The target was a metal-binding protein from Natrialbaceae, possibly a single domain of it: MRRDELINLHALLREIRGAMADRGDVHPEAFAAYDHQRTRPMHVHRAKRDHKRAVRLLLWGIVRSITVETEVPAPRQ

The starting binder was a nanobody, numbered here sequentially along its chain: QVQLVETGGGLVQAGGSLRLSCAASGRSFSSYMMAWFRQAPGTEREFVALITSGGSTVYADSVKGRFVISRDNDKNMAYLQMNSLKSEDTAIYYCGAIGLSGGGGGGSSQVYYYWGQGTQVTVSS

Predicted structure:
Amino acid sequence: MRRDELINLHALLREIRGAMADRGDVHPEAFAAYDHQRTRPMHVHRAKRDHKRAVRLLLWGIVRSITVETEVPAPRQ
Amino acid sequence: QVQLVETGGGLVQAGGSLRLSCAASGRSFSSYMMAWFRQAPGTEREFVALITSGGSTVYADSVKGRFVISRDNDKNMAYLQMNSLKSEDTAIYYCGAIGLSGGGGGGSSQVYYYWGQGTQVTVSS
Repeated sequence: MRRDELINLHALLREIRGAMADRGDVHPEAFAAYDHQRTRPMHVHRAKRDHKRAVRLLLWGIVRSITVETEVPAPRQ
Repeated sequence: QVQLVETGGGLVQAGGSLRLSCAASGRSFSSYMMAWFRQAPGTEREFVALITSGGSTVYADSVKGRFVISRDNDKNMAYLQMNSLKSEDTAIYYCGAIGLSGGGGGGSSQVYYYWGQGTQVTVSS
């Protein structure tokens, strides 16, 4: 993946996290590692490796916040 | 609305290969990122692989060089080729679709994500 594509993906995953948070889907602990490291999408001078690590940490947090089992609500009448 | 169905799981010996398929129903498949994640009993969910709408890929370090994610937008399919399988790869594998819907003429975006029911992969030693 090219460096500019990786930075764009980094920004998109941040937007996805934000939208998940608005829905109440985010578990703050799931993103602790991402929040501890300092690379953000706007840091276009940082190395490709730094953005790749940040992207992986975001993906870990997103996956941990997704529920794969759906609780069945009461049947509709 | 997008429904996702994973197939191709099964029992395989260590060192073997499997190919997982994810069939998506619904419109706009080509605009979604597709992802695979997995969960073994007693563990947290683990990111495996992602492919963007443009075809760029990201892998977890634990599978890089062994797994290959791909997509076929004409068939609404995503795939995970798993090679050199290890017992640590034993898990239920889930396919996910992640997208953003832009507001008309700009403004706020909404996130949409969907995932399937999973397919079991068991790697015996």

All structures and binding changes were computed rather than measured, with each variant judged by a score for its predicted interface.

## Candidate 1: Val58→Leu, Leu100→Ile, Tyr113→Trp

The starting nanobody served as the template, the best design so far. Its Val58 touched target Val55 and Leu59, and its Leu100 touched target Leu12, Glu15 and Ile16. Its Tyr113 lay against target Met20, Arg23 and Ile66 and hydrogen-bonded to Asp25.

The score was essentially unchanged, so the template stayed. Leu58 made only glancing contacts, Ile100 lost target Glu15, and Trp113 met target Ile62 and Ile66 without the hydrogen bond. New hydrophobic contact may have offset the losses.

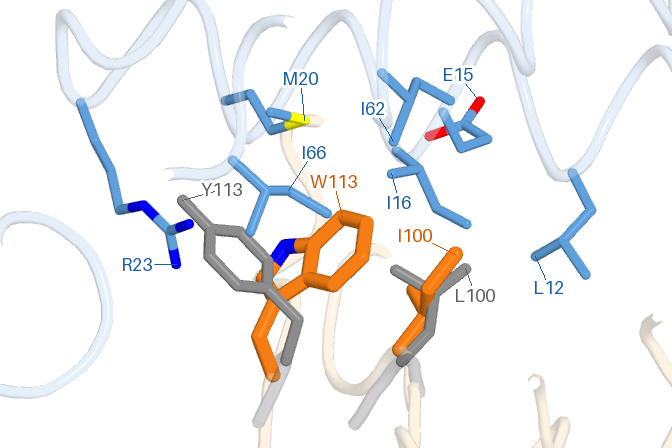
Tyr113→Trp and Leu100→Ile near target Leu12, Ile16, Ile62 and Ile66, with old side chains gray, new ones orange and target residues blue. Throughout, dashed lines are the polar contacts of just the one model drawn; the discussion ignores those that don't recur across predictions.

## Candidate 2: Leu50→Phe, Val111→Leu, Tyr113→Phe

In the binder's CDR2 loop, Leu50 touched target Leu9. In CDR3, Val111 touched target Ile16 and Ala19, while Tyr113 bonded to target Asp25. This candidate was inferior by the score and could not be placed reliably on the target. Phenylalanine lacks tyrosine's hydroxyl, a possible cost, but the three replacements could not be separated.

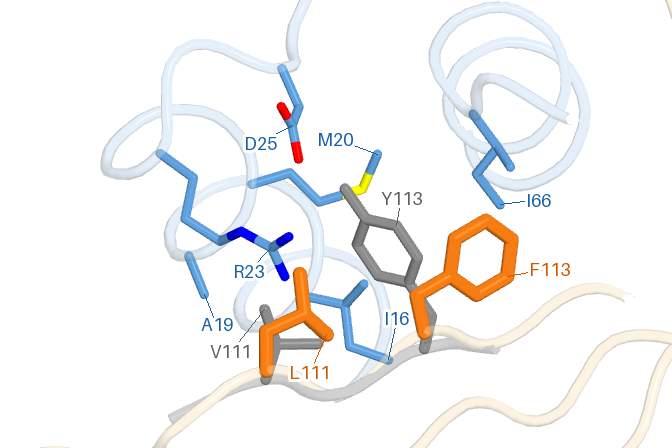
Val111→Leu and Tyr113→Phe overlaid on the template's pose, beside target Ala19, Met20 and Asp25.

## Candidate 3: Tyr59→Arg

Tyr59 in CDR2 hydrogen-bonded through its backbone to target Arg56. Predicted binding held steady, and the replacement was not kept. Arg59 made the same bond, which suggests that the side chain mattered little here.

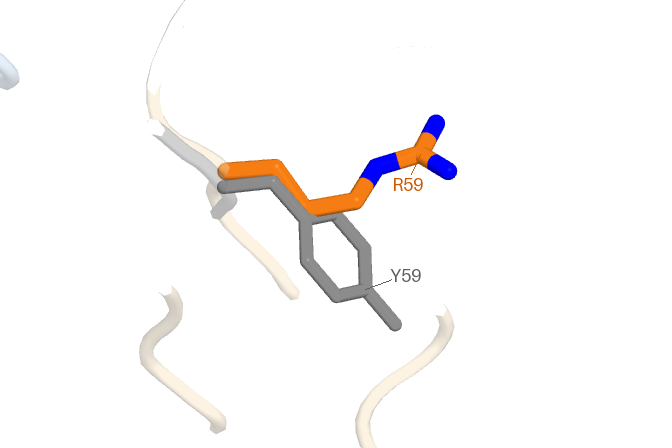
Tyr59→Arg, with no target residue near enough to be drawn.

## Candidate 4: Ser109→Arg

Ser109 in CDR3 formed a hydrogen bond with target Glu15. With arginine there, the modelled interface improved greatly, and this candidate became the template.

Arg109 bonded to the backbone of target Glu15 and rested against Glu15 and Gly18. Elsewhere, binder Arg45 gained a hydrogen bond to target Thr67, and binder Leu50 reached target Leu59. Arginine's length probably let it lie along the helix, and its positive charge may have suited the acidic neighbourhood.

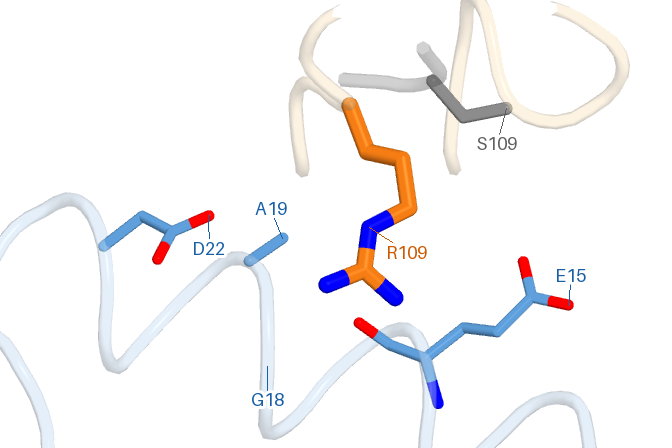
Ser109→Arg beside target Glu15, Gly18, Ala19 and Asp22.

## Candidate 5: Met33→Phe, Val58→Leu, Ser108→Gly

Met33 in CDR1 touched target Leu12, binder Val58 touched target Val55 and Leu59, and Ser108 in CDR3 had no stable partner. The candidate was predicted to bind more weakly.

Phe33 spread across target Leu9, Leu12, Leu13 and Ile16, Leu58 met target Lys52, and Gly108 stayed free. Binder Leu50 and Thr52 both lost target Leu9, so the ring may have made its contacts at its neighbours' expense.

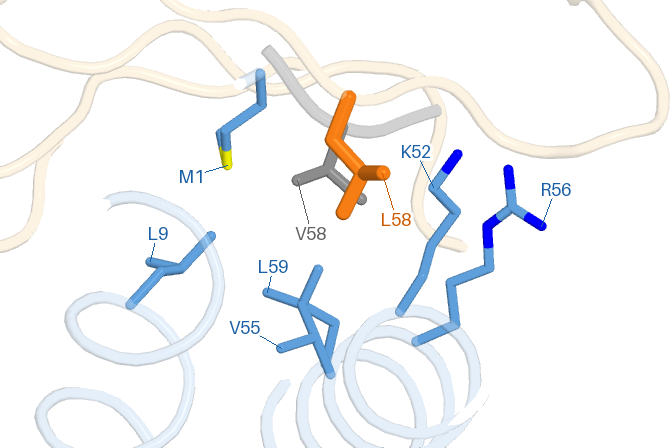
Val58→Leu near target Lys52, Val55, Arg56 and Leu59.

## Candidate 6: Leu50→Arg, Leu100→Ala, Tyr113→Ile

The template's Leu50 bridged target Leu9 and Leu59, its Leu100 touched target Glu15 and Ile16, and its Tyr113 bonded to target Asp25. The modelled interface deteriorated sharply, leaving no dependable pose. A charge among leucines, a shortened side chain and a missing hydroxyl were all plausible causes.

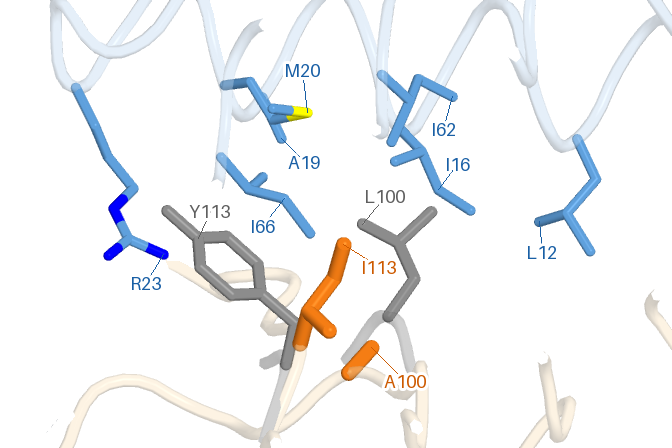
Tyr113→Ile and Leu100→Ala overlaid on the template's pose, near target Leu12, Ile16, Met20 and Ile66.

## Candidate 7: Met33→Phe, Leu50→Gln, Val111→Gly

Binder Met33 and Leu50 both touched target leucines. Binder Val111 sat against target Ala19, Met20 and Arg23, its backbone bonding to Arg23. The candidate was far inferior by the score, and its placement was uncertain. Glycine may have removed packing and loosened CDR3, while polar glutamine may have suited the leucines poorly.

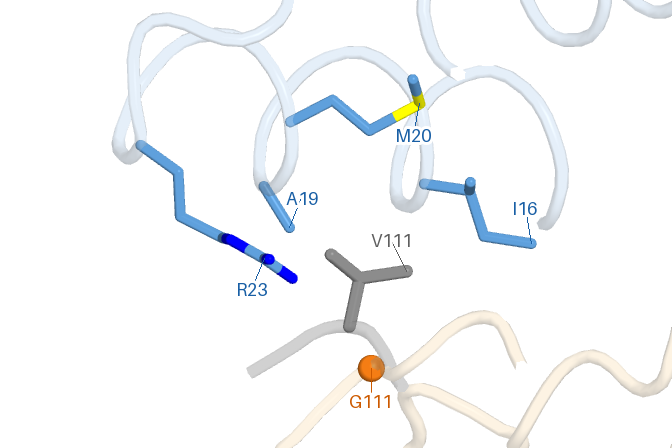
Val111→Gly overlaid on the template's pose, beside target Ile16, Ala19, Met20 and Arg23.

## Candidate 8: Leu50→Phe, Ser56→Ile, Tyr59→Phe

Within CDR2, Leu50 touched target Leu9 and Leu59, Ser56 touched target Met1, and Tyr59 grazed target Arg56. This candidate was predicted to bind more tightly, and all three replacements entered the template.

Phe50 added target Leu13, Ile56 lay against target Met1 and Glu5, and Phe59 remained peripheral. Broader nonpolar contact probably helped, although no single replacement could be credited.

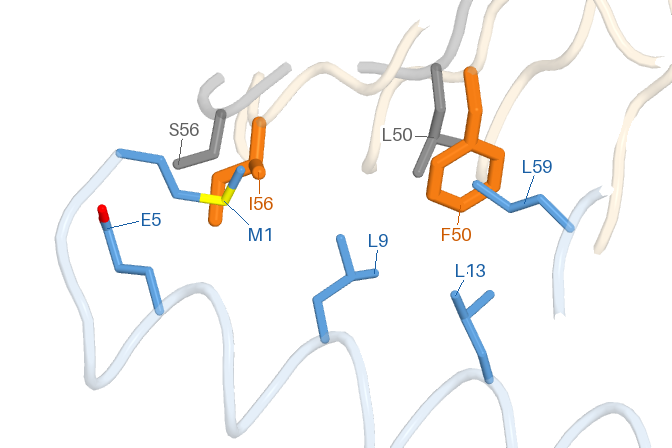
Leu50→Phe and Ser56→Ile with target Met1, Glu5, Leu9, Leu13 and Leu59.

## Candidate 9: Met33→Val, Gln110→Ile, Val111→Leu

On the binder, Met33 now touched target Leu12 and Ile16, Gln110 brushed target Ala19, and Val111 rested on target Ala19 and Met20. Predicted binding became much weaker.

Val33 scarcely reached target Leu12, Ile110 found no lasting partner, and Leu111 kept valine's contacts. These modest changes did not explain so large a loss.

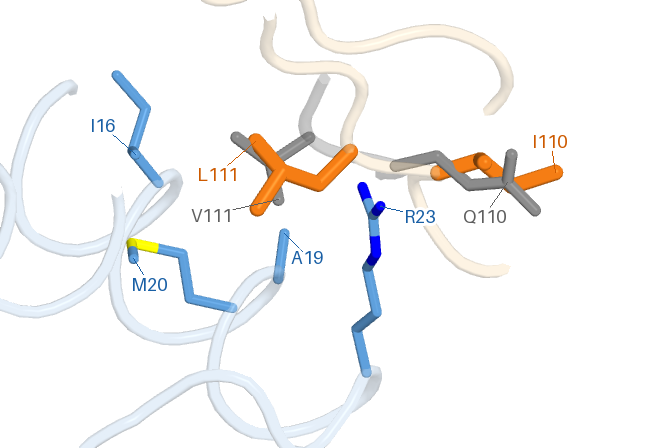
Val111→Leu and Gln110→Ile beside target Ile16, Ala19, Met20 and Arg23.

## Candidate 10: Leu100→Tyr

Leu100 in CDR3 only skimmed target Leu12, Glu15, Ile16 and Ala19. This one replacement made the modelled interface deteriorate greatly.

Tyr100 pressed against all four and hydrogen-bonded to Glu15, but the nanobody shifted. Its Arg45, Glu46 and Val58 lost packing against target Thr67, Trp60 and Val55, respectively. The ring probably needed more room than the site offered, so local gains came with distant losses.

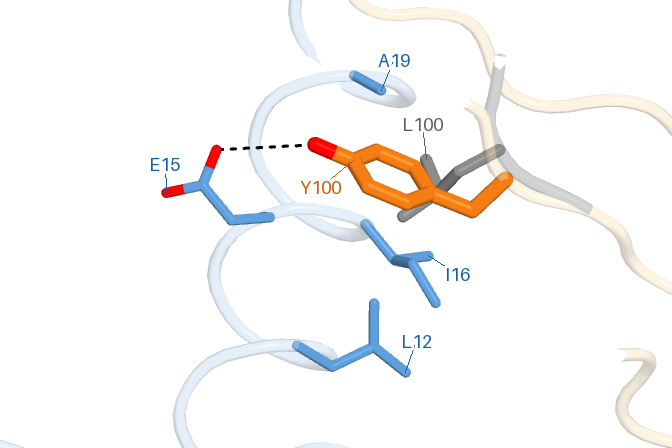
Leu100→Tyr against target Leu12, Glu15, Ile16 and Ala19.

## Candidate 11: Val111→Trp

Binder Val111 touched target Ala19 and Met20 and bonded through its backbone to Arg23. By the score, tryptophan was far inferior.

Trp111 kept those contacts and extended to target Ile16, Asp25 and Ile66, while binder Tyr113 lost its hydrogen bond to Asp25. The large ring appeared to intrude on its neighbour's site.

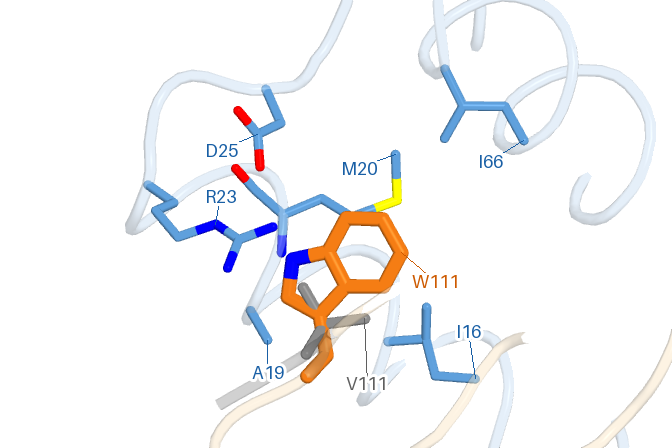
Val111→Trp among target Ile16, Ala19, Met20, Arg23, Asp25 and Ile66.

## Candidate 12: Met33→Phe, Val58→Leu, Ile98→Leu

The template's Met33 touched target Leu12 and Ile16, its Val58 touched target Val55 and Leu59, and its Ile98, in CDR3, bridged target Ile16 and Ile66. The candidate scored about level with the template, which was retained.

In a shifted pose, Phe33 added target Leu13, Leu58 met target Leu59 and Trp60, and Leu98 kept both partners. Binder framework residues Phe37, Glu46 and Phe47 each lost a contact, perhaps cancelling the gains.

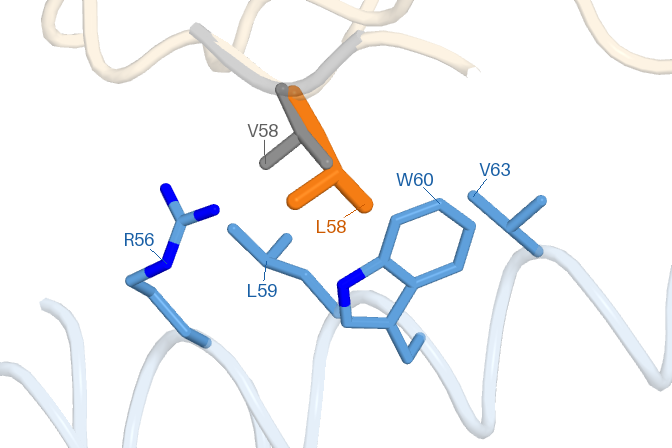
Val58→Leu near target Arg56, Leu59, Trp60 and Val63, with the template overlaid on the new pose.

## Candidate 13: Met33→Asp, Val58→Phe, Tyr112→Phe

Binder Met33 and Val58 began on the same hydrophobic partners, and Tyr112 in CDR3 grazed target Arg23. The modelled interface was comparable to the template's, and nothing was carried forward.

Asp33 made only faint contact and Phe112 stayed marginal, but Phe58 covered target Leu9, Lys52, Val55, Arg56 and Leu59. Its ring may have compensated for reduced packing at position 33.

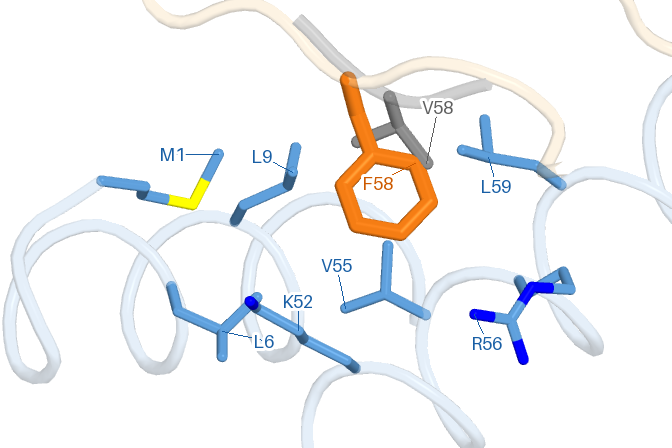
Val58→Phe among target Leu9, Lys52, Val55, Arg56 and Leu59.

## Candidate 14: Met33→Phe

Binder Met33, resting on target Leu12 and Ile16, was now replaced alone. The candidate was predicted to bind far more weakly.

Phe33 added target Leu9 and Leu13, but binder Glu46, Phe47 and Val58 lost target Trp60, Leu59 and Val55, respectively. A rigid ring may have fitted less easily than flexible methionine. The cost seemed to depend on context, since candidate 12 tolerated the same ring alongside two other replacements.

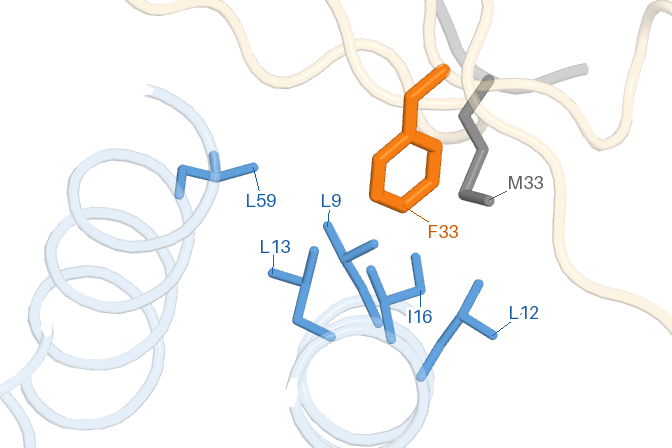
Met33→Phe near target Leu9, Leu12, Leu13, Ile16 and Leu59.

## Candidate 15: Leu100→Met, Ser108→Ala, Tyr113→Leu

In CDR3, Leu100 skimmed the target helix around Ile16, Ser108 brushed target Asp22, and Tyr113 touched target Met20 and Ile66 while bonding to Asp25. The modelled interface deteriorated severely.

Met100 settled on target Glu15 and Ile16, Ala108 had no stable contact, and Leu113 retained only target Met20. Losing the aromatic ring and its hydrogen bond was a likely contributor, though it was not tested alone.

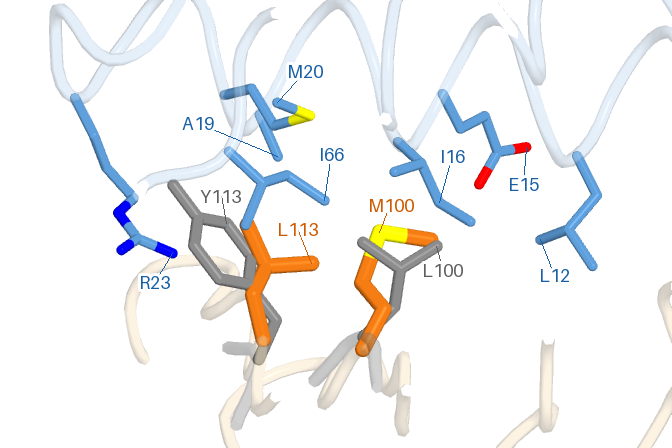
Tyr113→Leu and Leu100→Met near target Glu15, Ile16, Met20 and Ile66.

## Candidate 16: Phe50→Leu, Val58→Leu, Phe59→Tyr

In CDR2, Phe50 touched target Leu9, Leu13 and Leu59, Val58 touched target Val55 and Leu59, and Phe59 grazed target Arg56. Two of these replacements restored starting residues. The candidate was superior by the score and became the template.

The pose shifted, placing Leu58 on target Leu59 and Trp60, Leu50 on target Leu59, and Tyr59 just within reach of target Trp60. Binder Met33 moved onto target Leu13, Leu59 and Ile62. Leu58 had appeared in earlier candidates that brought no gain, so the benefit probably came from how these residues fitted together.

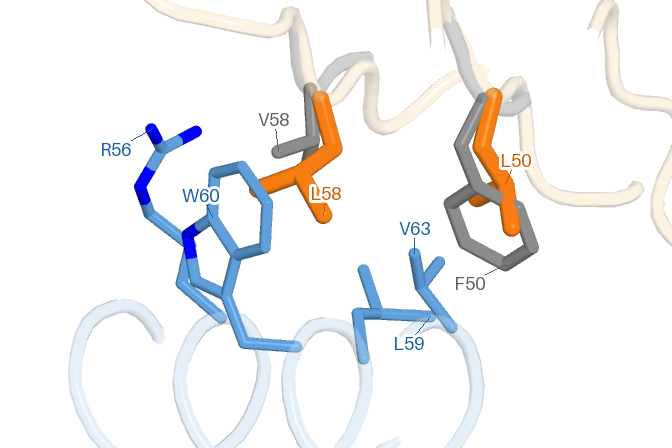
Val58→Leu and Phe50→Leu near target Arg56, Leu59, Trp60 and Val63, with the previous template overlaid on the new pose.

## Candidate 17: Leu50→Arg, Leu100→Ile, Tyr113→Arg

The template's Leu50 touched target Leu59, its Leu100 touched target Glu15 and Ile16, and its Tyr113 sat among target Met20, Arg23, Asp25 and Ile66. Much weaker binding was predicted, and no trustworthy pose emerged. As in candidate 6, putting a charge against hydrophobic surface was a plausible cause.

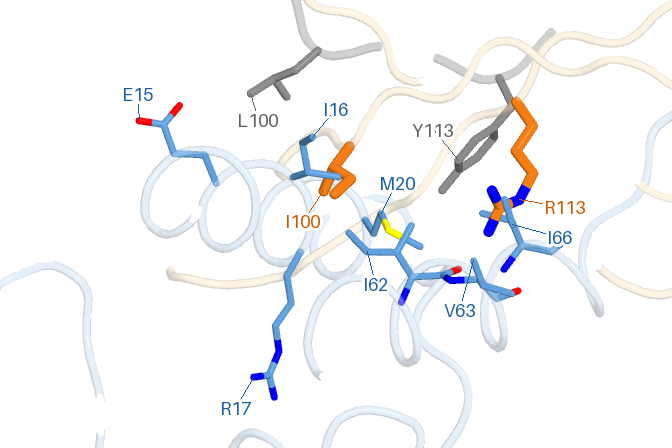
Tyr113→Arg and Leu100→Ile overlaid on the template's pose, near target Glu15, Ile16, Met20 and Ile66.

## Candidate 18: Leu50→Ile, Leu100→Arg, Arg109→Trp

Binder Leu50 and Leu100 began with those same partners, while binder Arg109 by now only brushed target Glu15 and Ala19. The candidate was inferior by the score.

Ile50 moved to target Val63, Arg100 lay on target Leu12 and Ile16, and Trp109 stayed in light contact. Binder Met33 also lost target Leu59. Reduced packing on that leucine and a charge on nonpolar surface may both have contributed.

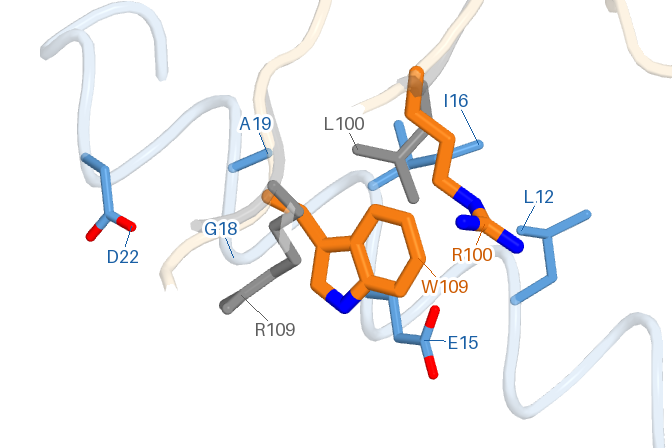
Leu100→Arg and Arg109→Trp beside target Leu12, Glu15, Ile16 and Ala19.

## What the predictions favored

The best design was candidate 16, which carried Ser56→Ile, Val58→Leu and Ser109→Arg. It had a confidently modelled interface and was predicted to bind far more tightly than the starting nanobody.

Its sequence was: QVQLVETGGGLVQAGGSLRLSCAASGRSFSSYMMAWFRQAPGTEREFVALITSGGITLYADSVKGRFVISRDNDKNMAYLQMNSLKSEDTAIYYCGAIGLSGGGGGGSRQVYYYWGQGTQVTVSS

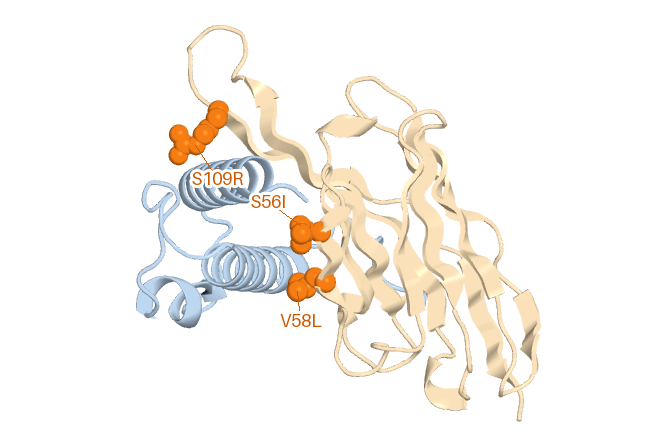
The whole final complex, with the target pale blue, the binder pale orange and side chains that differ from the start as orange spheres.

The predictions favored medium-sized hydrophobic side chains against the target's nonpolar helical face. Binder Met33, Leu50 and Leu58 converged on target Leu59, and binder Ile56 covered target Met1 and Leu9. Binder Phe37, Phe47 and Ile98 extended that surface over target Trp60, Val63, Ile66 and Thr67.

In CDR3, they favored leucine at 100, compact valine at 111 and tyrosine at 113, which both packed and bonded to target Asp25, although tryptophan at 113 was tolerated in one combination. Arginine at 109 gave the only gain traceable to a single replacement, even though its contacts were light in the final pose.

The predictions argued against large rings at binder positions 100 and 111, and against phenylalanine alone at 33, all of which added local contacts while disturbing others. Less directly, combined replacements argued against polar or charged residues at 50 and nonaromatic residues at 113.